# Mutational analysis of a nanobody designed against regX3

The target was the sensory transduction protein regX3, with the sequence: MLLARLRAQLRQHEQSEEAVFTIGPYTFRPSAKLLVDGKGSKIRLTEKETSILKFLYRAGEKVITREVLLHEVWGYNAGITTHTLETHIYRLRQKIERDPSNAQLLVTEGGGYKLVP

The starting nanobody, numbered sequentially along its chain, was: EVQLLESGGGEVQPGGSLRLSCAASGFTISEYDMSWYRQAPGKQREWVSVILIGGGTIYAESVKGRFTISRDNAKNTLYLQMSSLRAEDTAVYYCAKSVDTDNDIKYYWGQGTLVTVKP

Co-folded model of the target and the binder:
Amino acid sequence: MLLARLRAQLRQHEQSEEAVFTIGPYTFRPSAKLLVDGKGSKIRLTEKETSILKFLYRAGEKVITREVLLHEVWGYNAGITTHTLETHIYRLRQKIERDPSNAQLLVTEGGGYKLVP
Amino acid sequence: EVQLLESGGGEVQPGGSLRLSCAASGFTISEYDMSWYRQAPGKQREWVSVILIGGGTIYAESVKGRFTISRDNAKNTLYLQMSSLRAEDTAVYYCAKSVDTDNDIKYYWGQGTLVTVKP
Repeated sequence: MLLARLRAQLRQHEQSEEAVFTIGPYTFRPSAKLLVDGKGSKIRLTEKETSILKFLYRAGEKVITREVLLHEVWGYNAGITTHTLETHIYRLRQKIERDPSNAQLLVTEGGGYKLVP
Repeated sequence: EVQLLESGGGEVQPGGSLRLSCAASGFTISEYDMSWYRQAPGKQREWVSVILIGGGTIYAESVKGRFTISRDNAKNTLYLQMSSLRAEDTAVYYCAKSVDTDNDIKYYWGQGTLVTVKP
């Protein structure tokens, strides 16, 4: 009884650390801040890049506004003047898009961004 | 010690052009992301454009296709070429050096230069 409960808690912890998402050609491992393509090539992500991808993935292809992303990823309140989101989106597209100038995965739409996994 | 001095502002008719300059001292501009912001009367300061260390450029949607950011590393000077100007472009324009470290972003601001587009 107790042992089975401990094993279940251990499996839940491992699943959390082994959480894996599919984004286009990539396998995304947020806990490792890593994308791996079908050829096994690795793309390392920063903390903020990981947070952006994870939040947008969990949003289920909904358009997330600039203000919501700044709040959720940086903890910024309304009225903070910054371009950090735009810079991070630019750098992330350089890493994941086949053509960063014509983004297919991380898409700008209607005053915000969405992820098309 | 870090100083940013904007110039080139003035009055212009709708559809006109201006080139803003930002002379930097106390640091080498090619080693930082450099940006332009603007603030219209009664409004919050808003981002206009940035040129990244690697030379990549990004623009706010409202100015895309009309404004061009550039820099001259030999003169340690940042530029904003503005064209097809509109009344809503009227603002004080600020040059900024930014340092984006982990969870902190630190800005060093210039004094600003006024651009007035007559309605």

Every structure and every judgement of binding reported here came from computation rather than experiment.

## Contacts with the target's loop and helix from Ile80 to Arg91

The first variant, p.Ile58Leu in CDR2, underperformed the starting design, which served as the baseline, in silico. Leucine lay against the target's Glu86 and Tyr90 as isoleucine had, but contacts were lost elsewhere: binder Gln44 with target Gly79, binder Trp47 with target Glu86, and the hydrogen bond from binder Asn103 to target Lys48. Moving the side chain's branch point may have shifted how the nanobody sat.

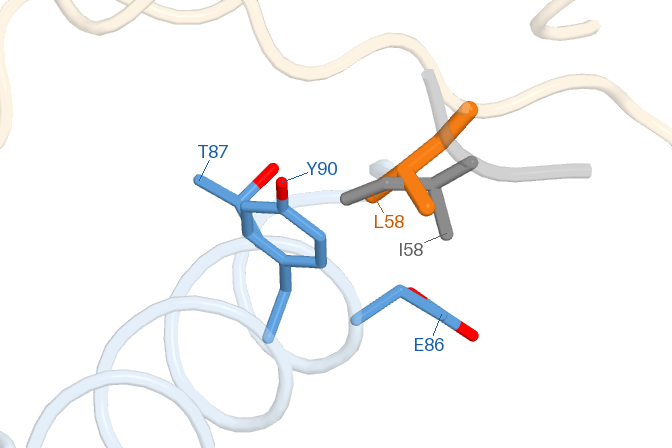
The p.Ile58Leu site, with the old side chain in gray, the new one in orange, and target Glu86, Thr87 and Tyr90 in blue. In every panel, a dashed line is a polar contact in that particular model; the text counts only contacts that most of the models share.

In CDR1, p.Asp33Gln also underperformed. The aspartate had formed a salt bridge with target Arg91, whereas the neutral glutamine hydrogen-bonded to target His83, against which binder Tyr37 no longer packed. The new bond was probably a poor exchange for a charge pair and an aromatic contact.

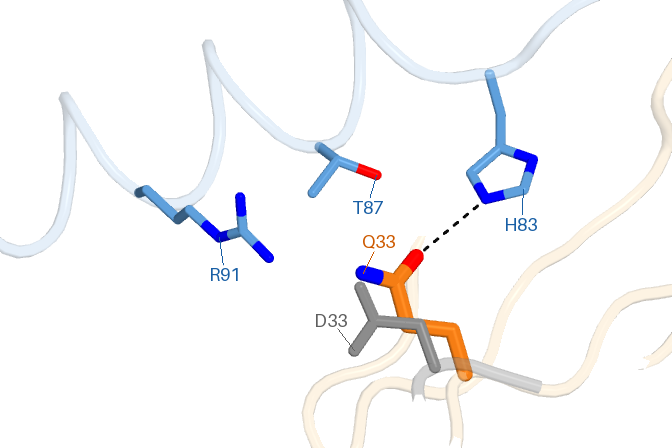
Mutation p.Asp33Gln beside target His83, Thr87 and Arg91.

The CDR3 mutation p.Tyr107Ser performed on a par with the baseline and was not retained. Tyrosine had rested on target His83 and hydrogen-bonded to its backbone and to target Thr82. Serine made no lasting contact, and binder Tyr37 stopped packing against that histidine. That these losses cost so little suggested that the tyrosine contributed less than its contacts implied.

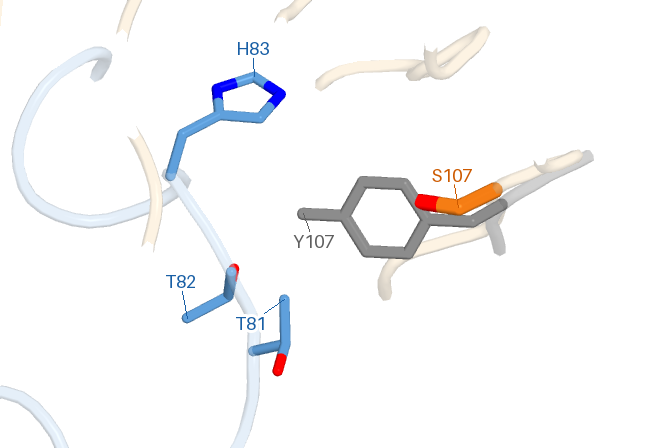
Mutation p.Tyr107Ser with target Thr81, Thr82 and His83.

Nearby, p.Ile105Thr underperformed in silico. Isoleucine had packed against target Thr84, but the smaller, more polar threonine only grazed that residue and target Tyr76, while binder Gln44 parted from target Gly79. The position appeared to need enough nonpolar bulk to reach the helix.

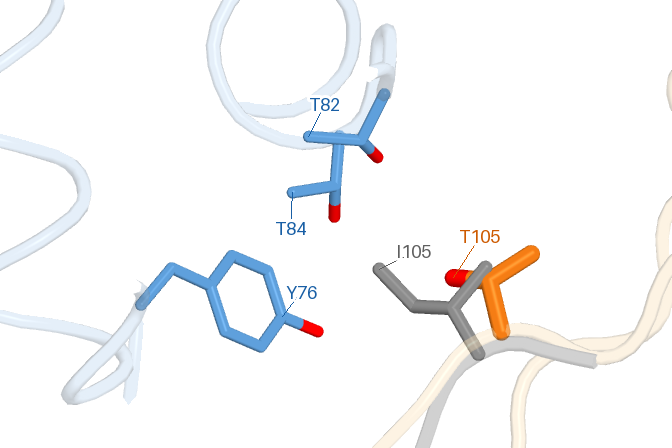
The p.Ile105Thr site and target Tyr76, Thr82 and Thr84.

With p.Leu52Gly in CDR2, the nanobody underperformed by a wide margin. Leucine had lain against target Tyr90, and without it no reliable binding arrangement was predicted. Removing the side chain presumably uncovered the aromatic ring and may also have loosened CDR2.

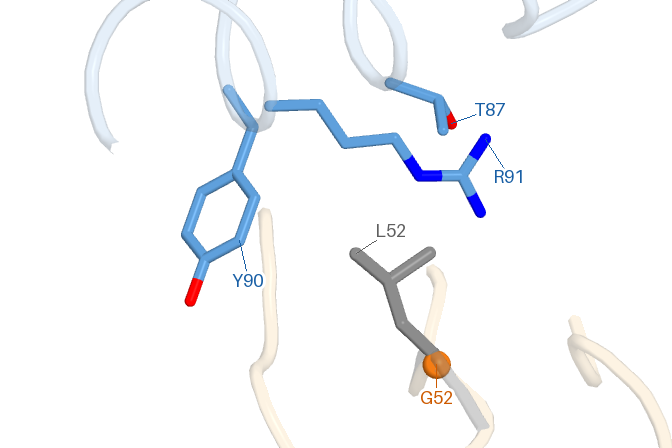
The p.Leu52Gly variant laid onto the earlier design's pose, with target Thr87, Tyr90 and Arg91.

The baseline also outperformed the CDR3 variant p.Asp100His. Aspartate had only brushed target Thr84 and His88, and histidine was similarly marginal near target Thr87 and Arg91. Binder Asn103 kept touching target Lys48 but lost its hydrogen bond to it. Giving up a negative charge near basic target residues may have been unfavorable even without a close contact.

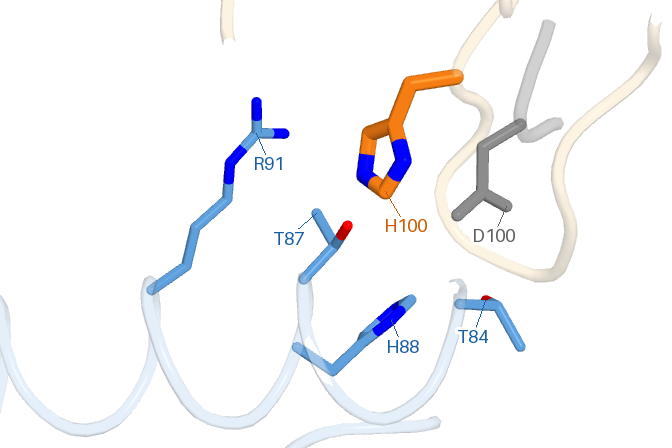
Mutation p.Asp100His among target Thr84, Thr87, His88 and Arg91.

The CDR1 variant p.Ser35Asn underperformed severely. Serine had sat just within reach of target His83, and with asparagine the complex could not be modelled with confidence. So faint a contact did not explain the result, although the larger amide may have crowded the space around the histidine.

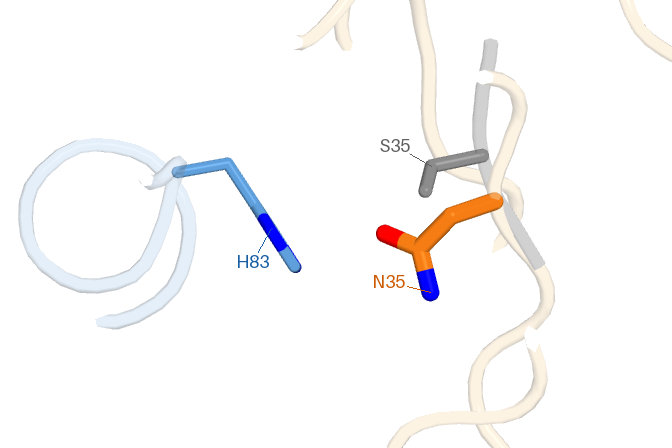
The p.Ser35Asn site next to target His83.

## CDR2 and the surface around target Tyr90

Introducing p.Leu52Asp produced a variant that greatly underperformed in silico. Where leucine had covered target Tyr90, aspartate yielded no dependable model of the complex. A short, charged side chain is costly to remove from water and was probably ill suited to lie against the ring.

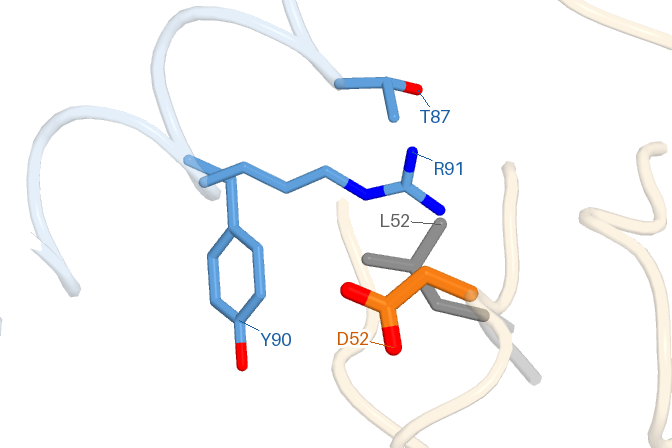
Mutation p.Leu52Asp with target Thr87, Tyr90 and Arg91.

The more conservative p.Leu52Ile underperformed as well, though less sharply. Isoleucine preserved the contact with target Tyr90, but the hydrogen bond between binder Asn103 and target Lys48 disappeared. Hydrophobic character thus seemed to maintain the binding arrangement, while side-chain shape influenced the finer fit.

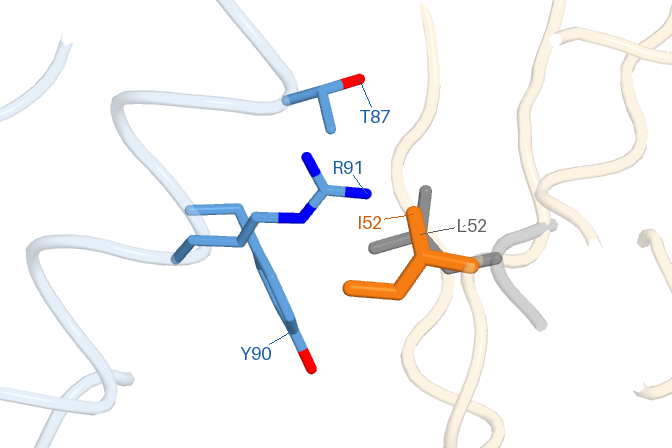
Mutation p.Leu52Ile beside target Thr87, Tyr90 and Arg91.

Further along CDR2, p.Ile58Phe underperformed heavily. Isoleucine had fitted against target Glu86 and Tyr90, whereas the phenylalanine variant could not be placed on the target with any certainty. The rigid ring was likely too large for this site.

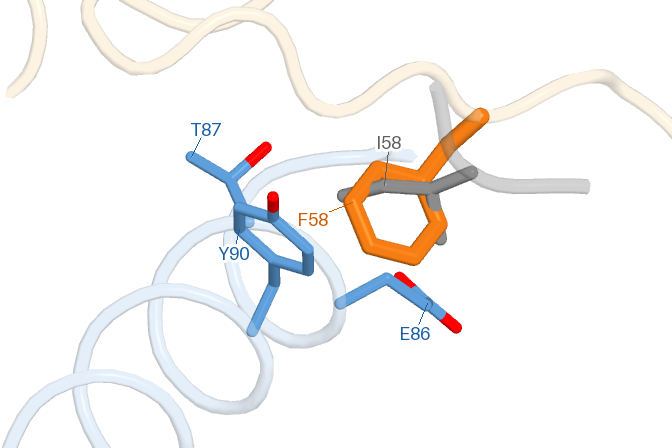
The p.Ile58Phe site and target Glu86, Thr87 and Tyr90.

## The CDR contacts from target Lys48 to Tyr90

In CDR3, p.Asn103Asp outperformed the starting design in silico and became the baseline. The asparagine's hydrogen bond to target Lys48 gave way to a salt bridge, and the new residue's backbone hydrogen-bonded to target Tyr76. Binder Asp102 also settled against target Thr46. Because aspartate is nearly the same shape as asparagine, the gain most plausibly came from placing a negative charge opposite the lysine.

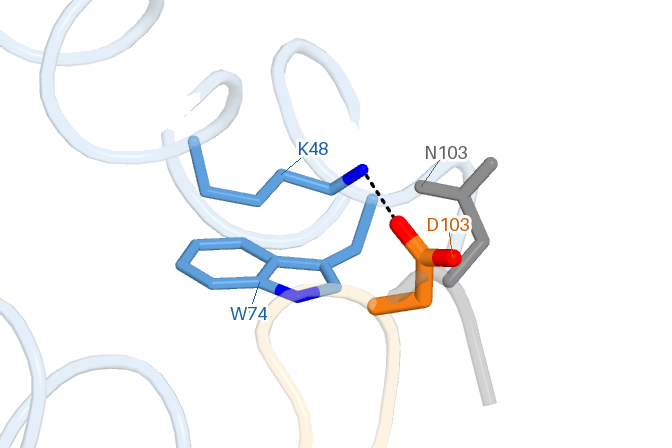
Mutation p.Asn103Asp with target Lys48 and Trp74.

When p.Ile58Leu was made on this new baseline, it underperformed by a large margin. Leucine again kept the contacts with target Glu86 and Tyr90, and the loss again lay elsewhere, this time between binder Ile105 and target His83. That hardly accounted for the size of the penalty, but both backgrounds pointed to a preference for isoleucine's β-branched shape.

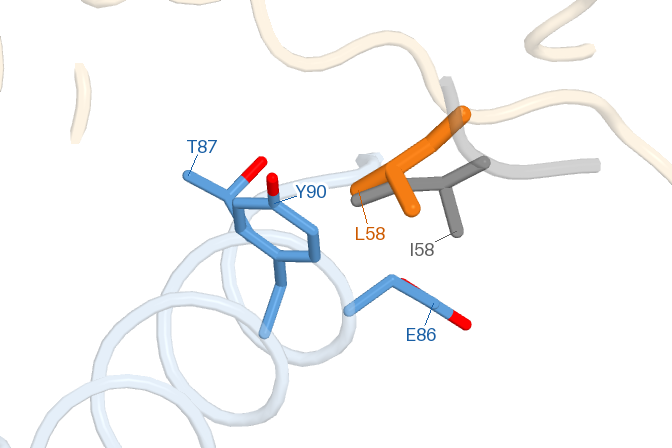
Mutation p.Ile58Leu shown against target Glu86, Thr87 and Tyr90.

The CDR3 variant p.Tyr107Leu far outperformed the baseline in silico and replaced it, carrying p.Asn103Asp forward. Tyrosine had been leaning on target His83 and hydrogen-bonding to its side chain and backbone, whereas leucine packed against target Thr82. That threonine also gained a hydrogen bond from binder Asp104 and a packing contact from binder Ile105. In the binder's framework, Tyr37 and the Arg45 backbone let go of target Thr81, and Gln44 of target Gly79.

A compact nonpolar side chain may have allowed CDR3 to close around target Thr82, outweighing these losses. Serine, tested on the earlier baseline, had also removed the ring but was presumably too small to supply such packing.

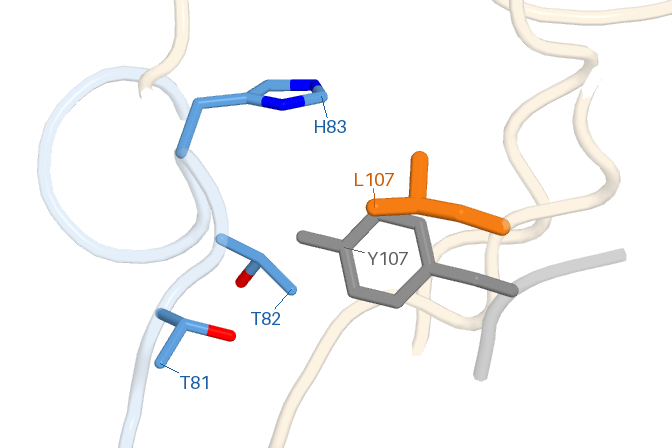
The p.Tyr107Leu site with target Thr81, Thr82 and His83.

Back in CDR2, p.Leu52Phe roughly matched the baseline and was not kept. Phenylalanine retained leucine's contact with target Tyr90 and reached target Thr87 as well. The site evidently had room for a ring, but the added contact brought no clear gain in predicted binding.

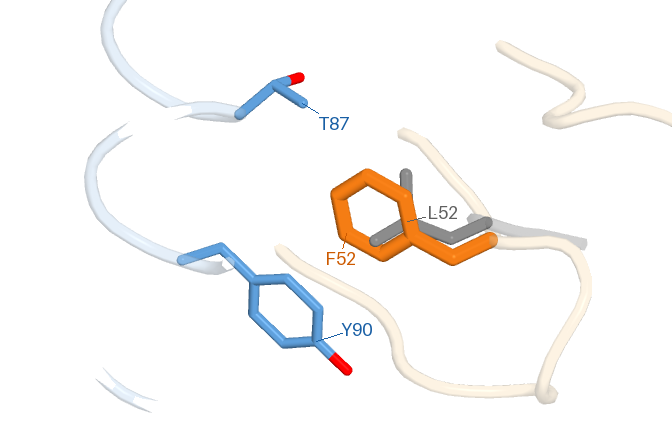
Mutation p.Leu52Phe beside target Thr87 and Tyr90.

## The surroundings of target Thr82 and His83

The CDR3 mutation p.Asp104Thr underperformed drastically. Aspartate had packed against target Ile80 and hydrogen-bonded to target Thr82, while threonine merely skimmed target Trp74 and Thr84. Binder Asp103 gained packing against target Lys48, but binder Asp102 lost its own packing there, along with its hydrogen bonds to that lysine's backbone and to target Thr46. Binder Asp104 therefore seemed to help position the neighboring stretch of CDR3.

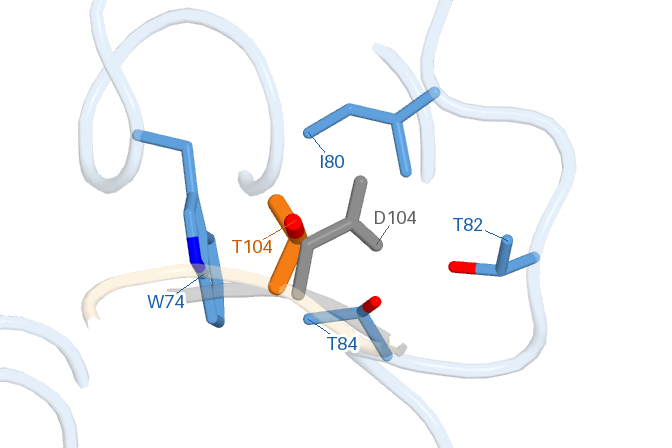
Mutation p.Asp104Thr among target Trp74, Ile80, Thr82 and Thr84.

One residue along, p.Ile105Leu underperformed in silico. Both isomers lay against target Thr82, His83 and Thr84, but with leucine, binder Asp102 lost its side-chain and backbone hydrogen bonds to target His88. As at binder position 58, altered branching appeared to disturb contacts elsewhere while sparing the local ones.

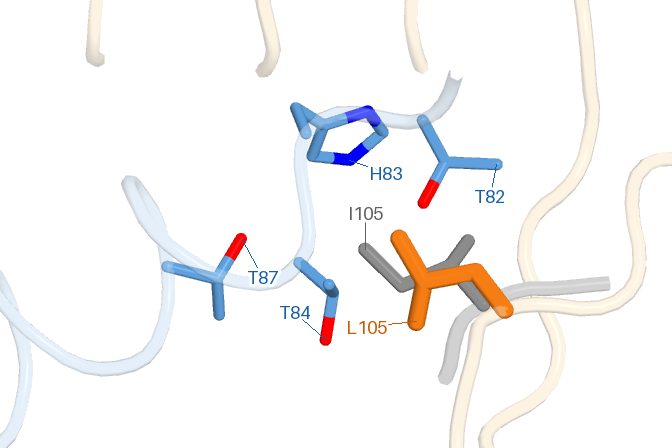
The p.Ile105Leu site and target Thr82, His83, Thr84 and Thr87.

In CDR1, p.Ser35Ala underperformed the baseline. Alanine, like serine, made only glancing contact with target His83. New hydrogen bonds joined binder Ser98 to that histidine and binder Asp104 to target Tyr76, but binder Asp102 lost its hydrogen bond to target Thr46 and its hold on target Lys48. Since both a larger and a smaller residue had fared worse, serine's small hydroxyl-bearing side chain may have supported the interface indirectly.

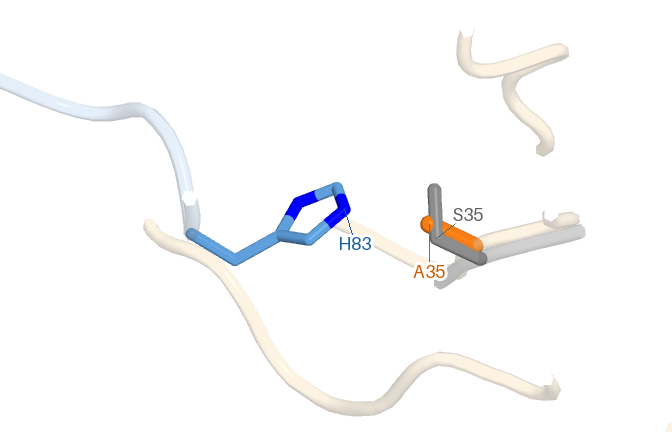
Mutation p.Ser35Ala next to target His83.

## The interface as a whole

The best design combined p.Asn103Asp + p.Tyr107Leu. It far outperformed the starting nanobody in silico, and its interface was predicted with confidence.

Its sequence was: EVQLLESGGGEVQPGGSLRLSCAASGFTISEYDMSWYRQAPGKQREWVSVILIGGGTIYAESVKGRFTISRDNAKNTLYLQMSSLRAEDTAVYYCAKSVDTDDDIKLYWGQGTLVTVKP

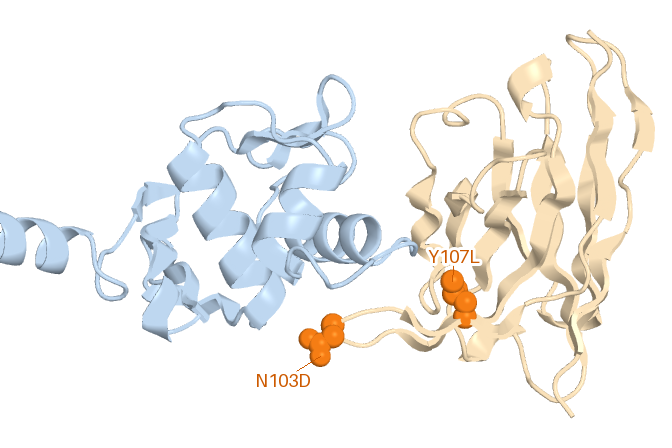
The whole final complex, with the target in pale blue, the binder in pale orange, and the side chains from p.Asn103Asp + p.Tyr107Leu as orange spheres.

The predictions favored an acidic CDR3 facing the target's basic and polar residues. Binder Asp103 paired with target Lys48, and binder Asp100 with target Arg91, which had initially been the partner of binder Asp33. Binder Asp102 hydrogen-bonded to the target's Thr46, His88 and Lys48 backbone, and binder Asp104 to target Thr82.

Around the target's Thr82 and His83, the models favored aliphatic side chains at binder Ile105 and Leu107, accompanied by binder Tyr37, Trp47 and Val50, which were never varied. Target Tyr90 was best met by a sizeable hydrophobic residue at binder position 52, either leucine or phenylalanine, and by isoleucine at position 58.

The computed outcomes argued against removing the negative charge at binder positions 33, 100 or 104, placing glycine or aspartate at 52, putting phenylalanine at 58, shrinking 105 to threonine, or replacing the serine at 35. Even exchanges between leucine and isoleucine at 52, 58 and 105 were disfavored, so predicted binding to this target depended on the shape of each nonpolar side chain as well as on its hydrophobicity.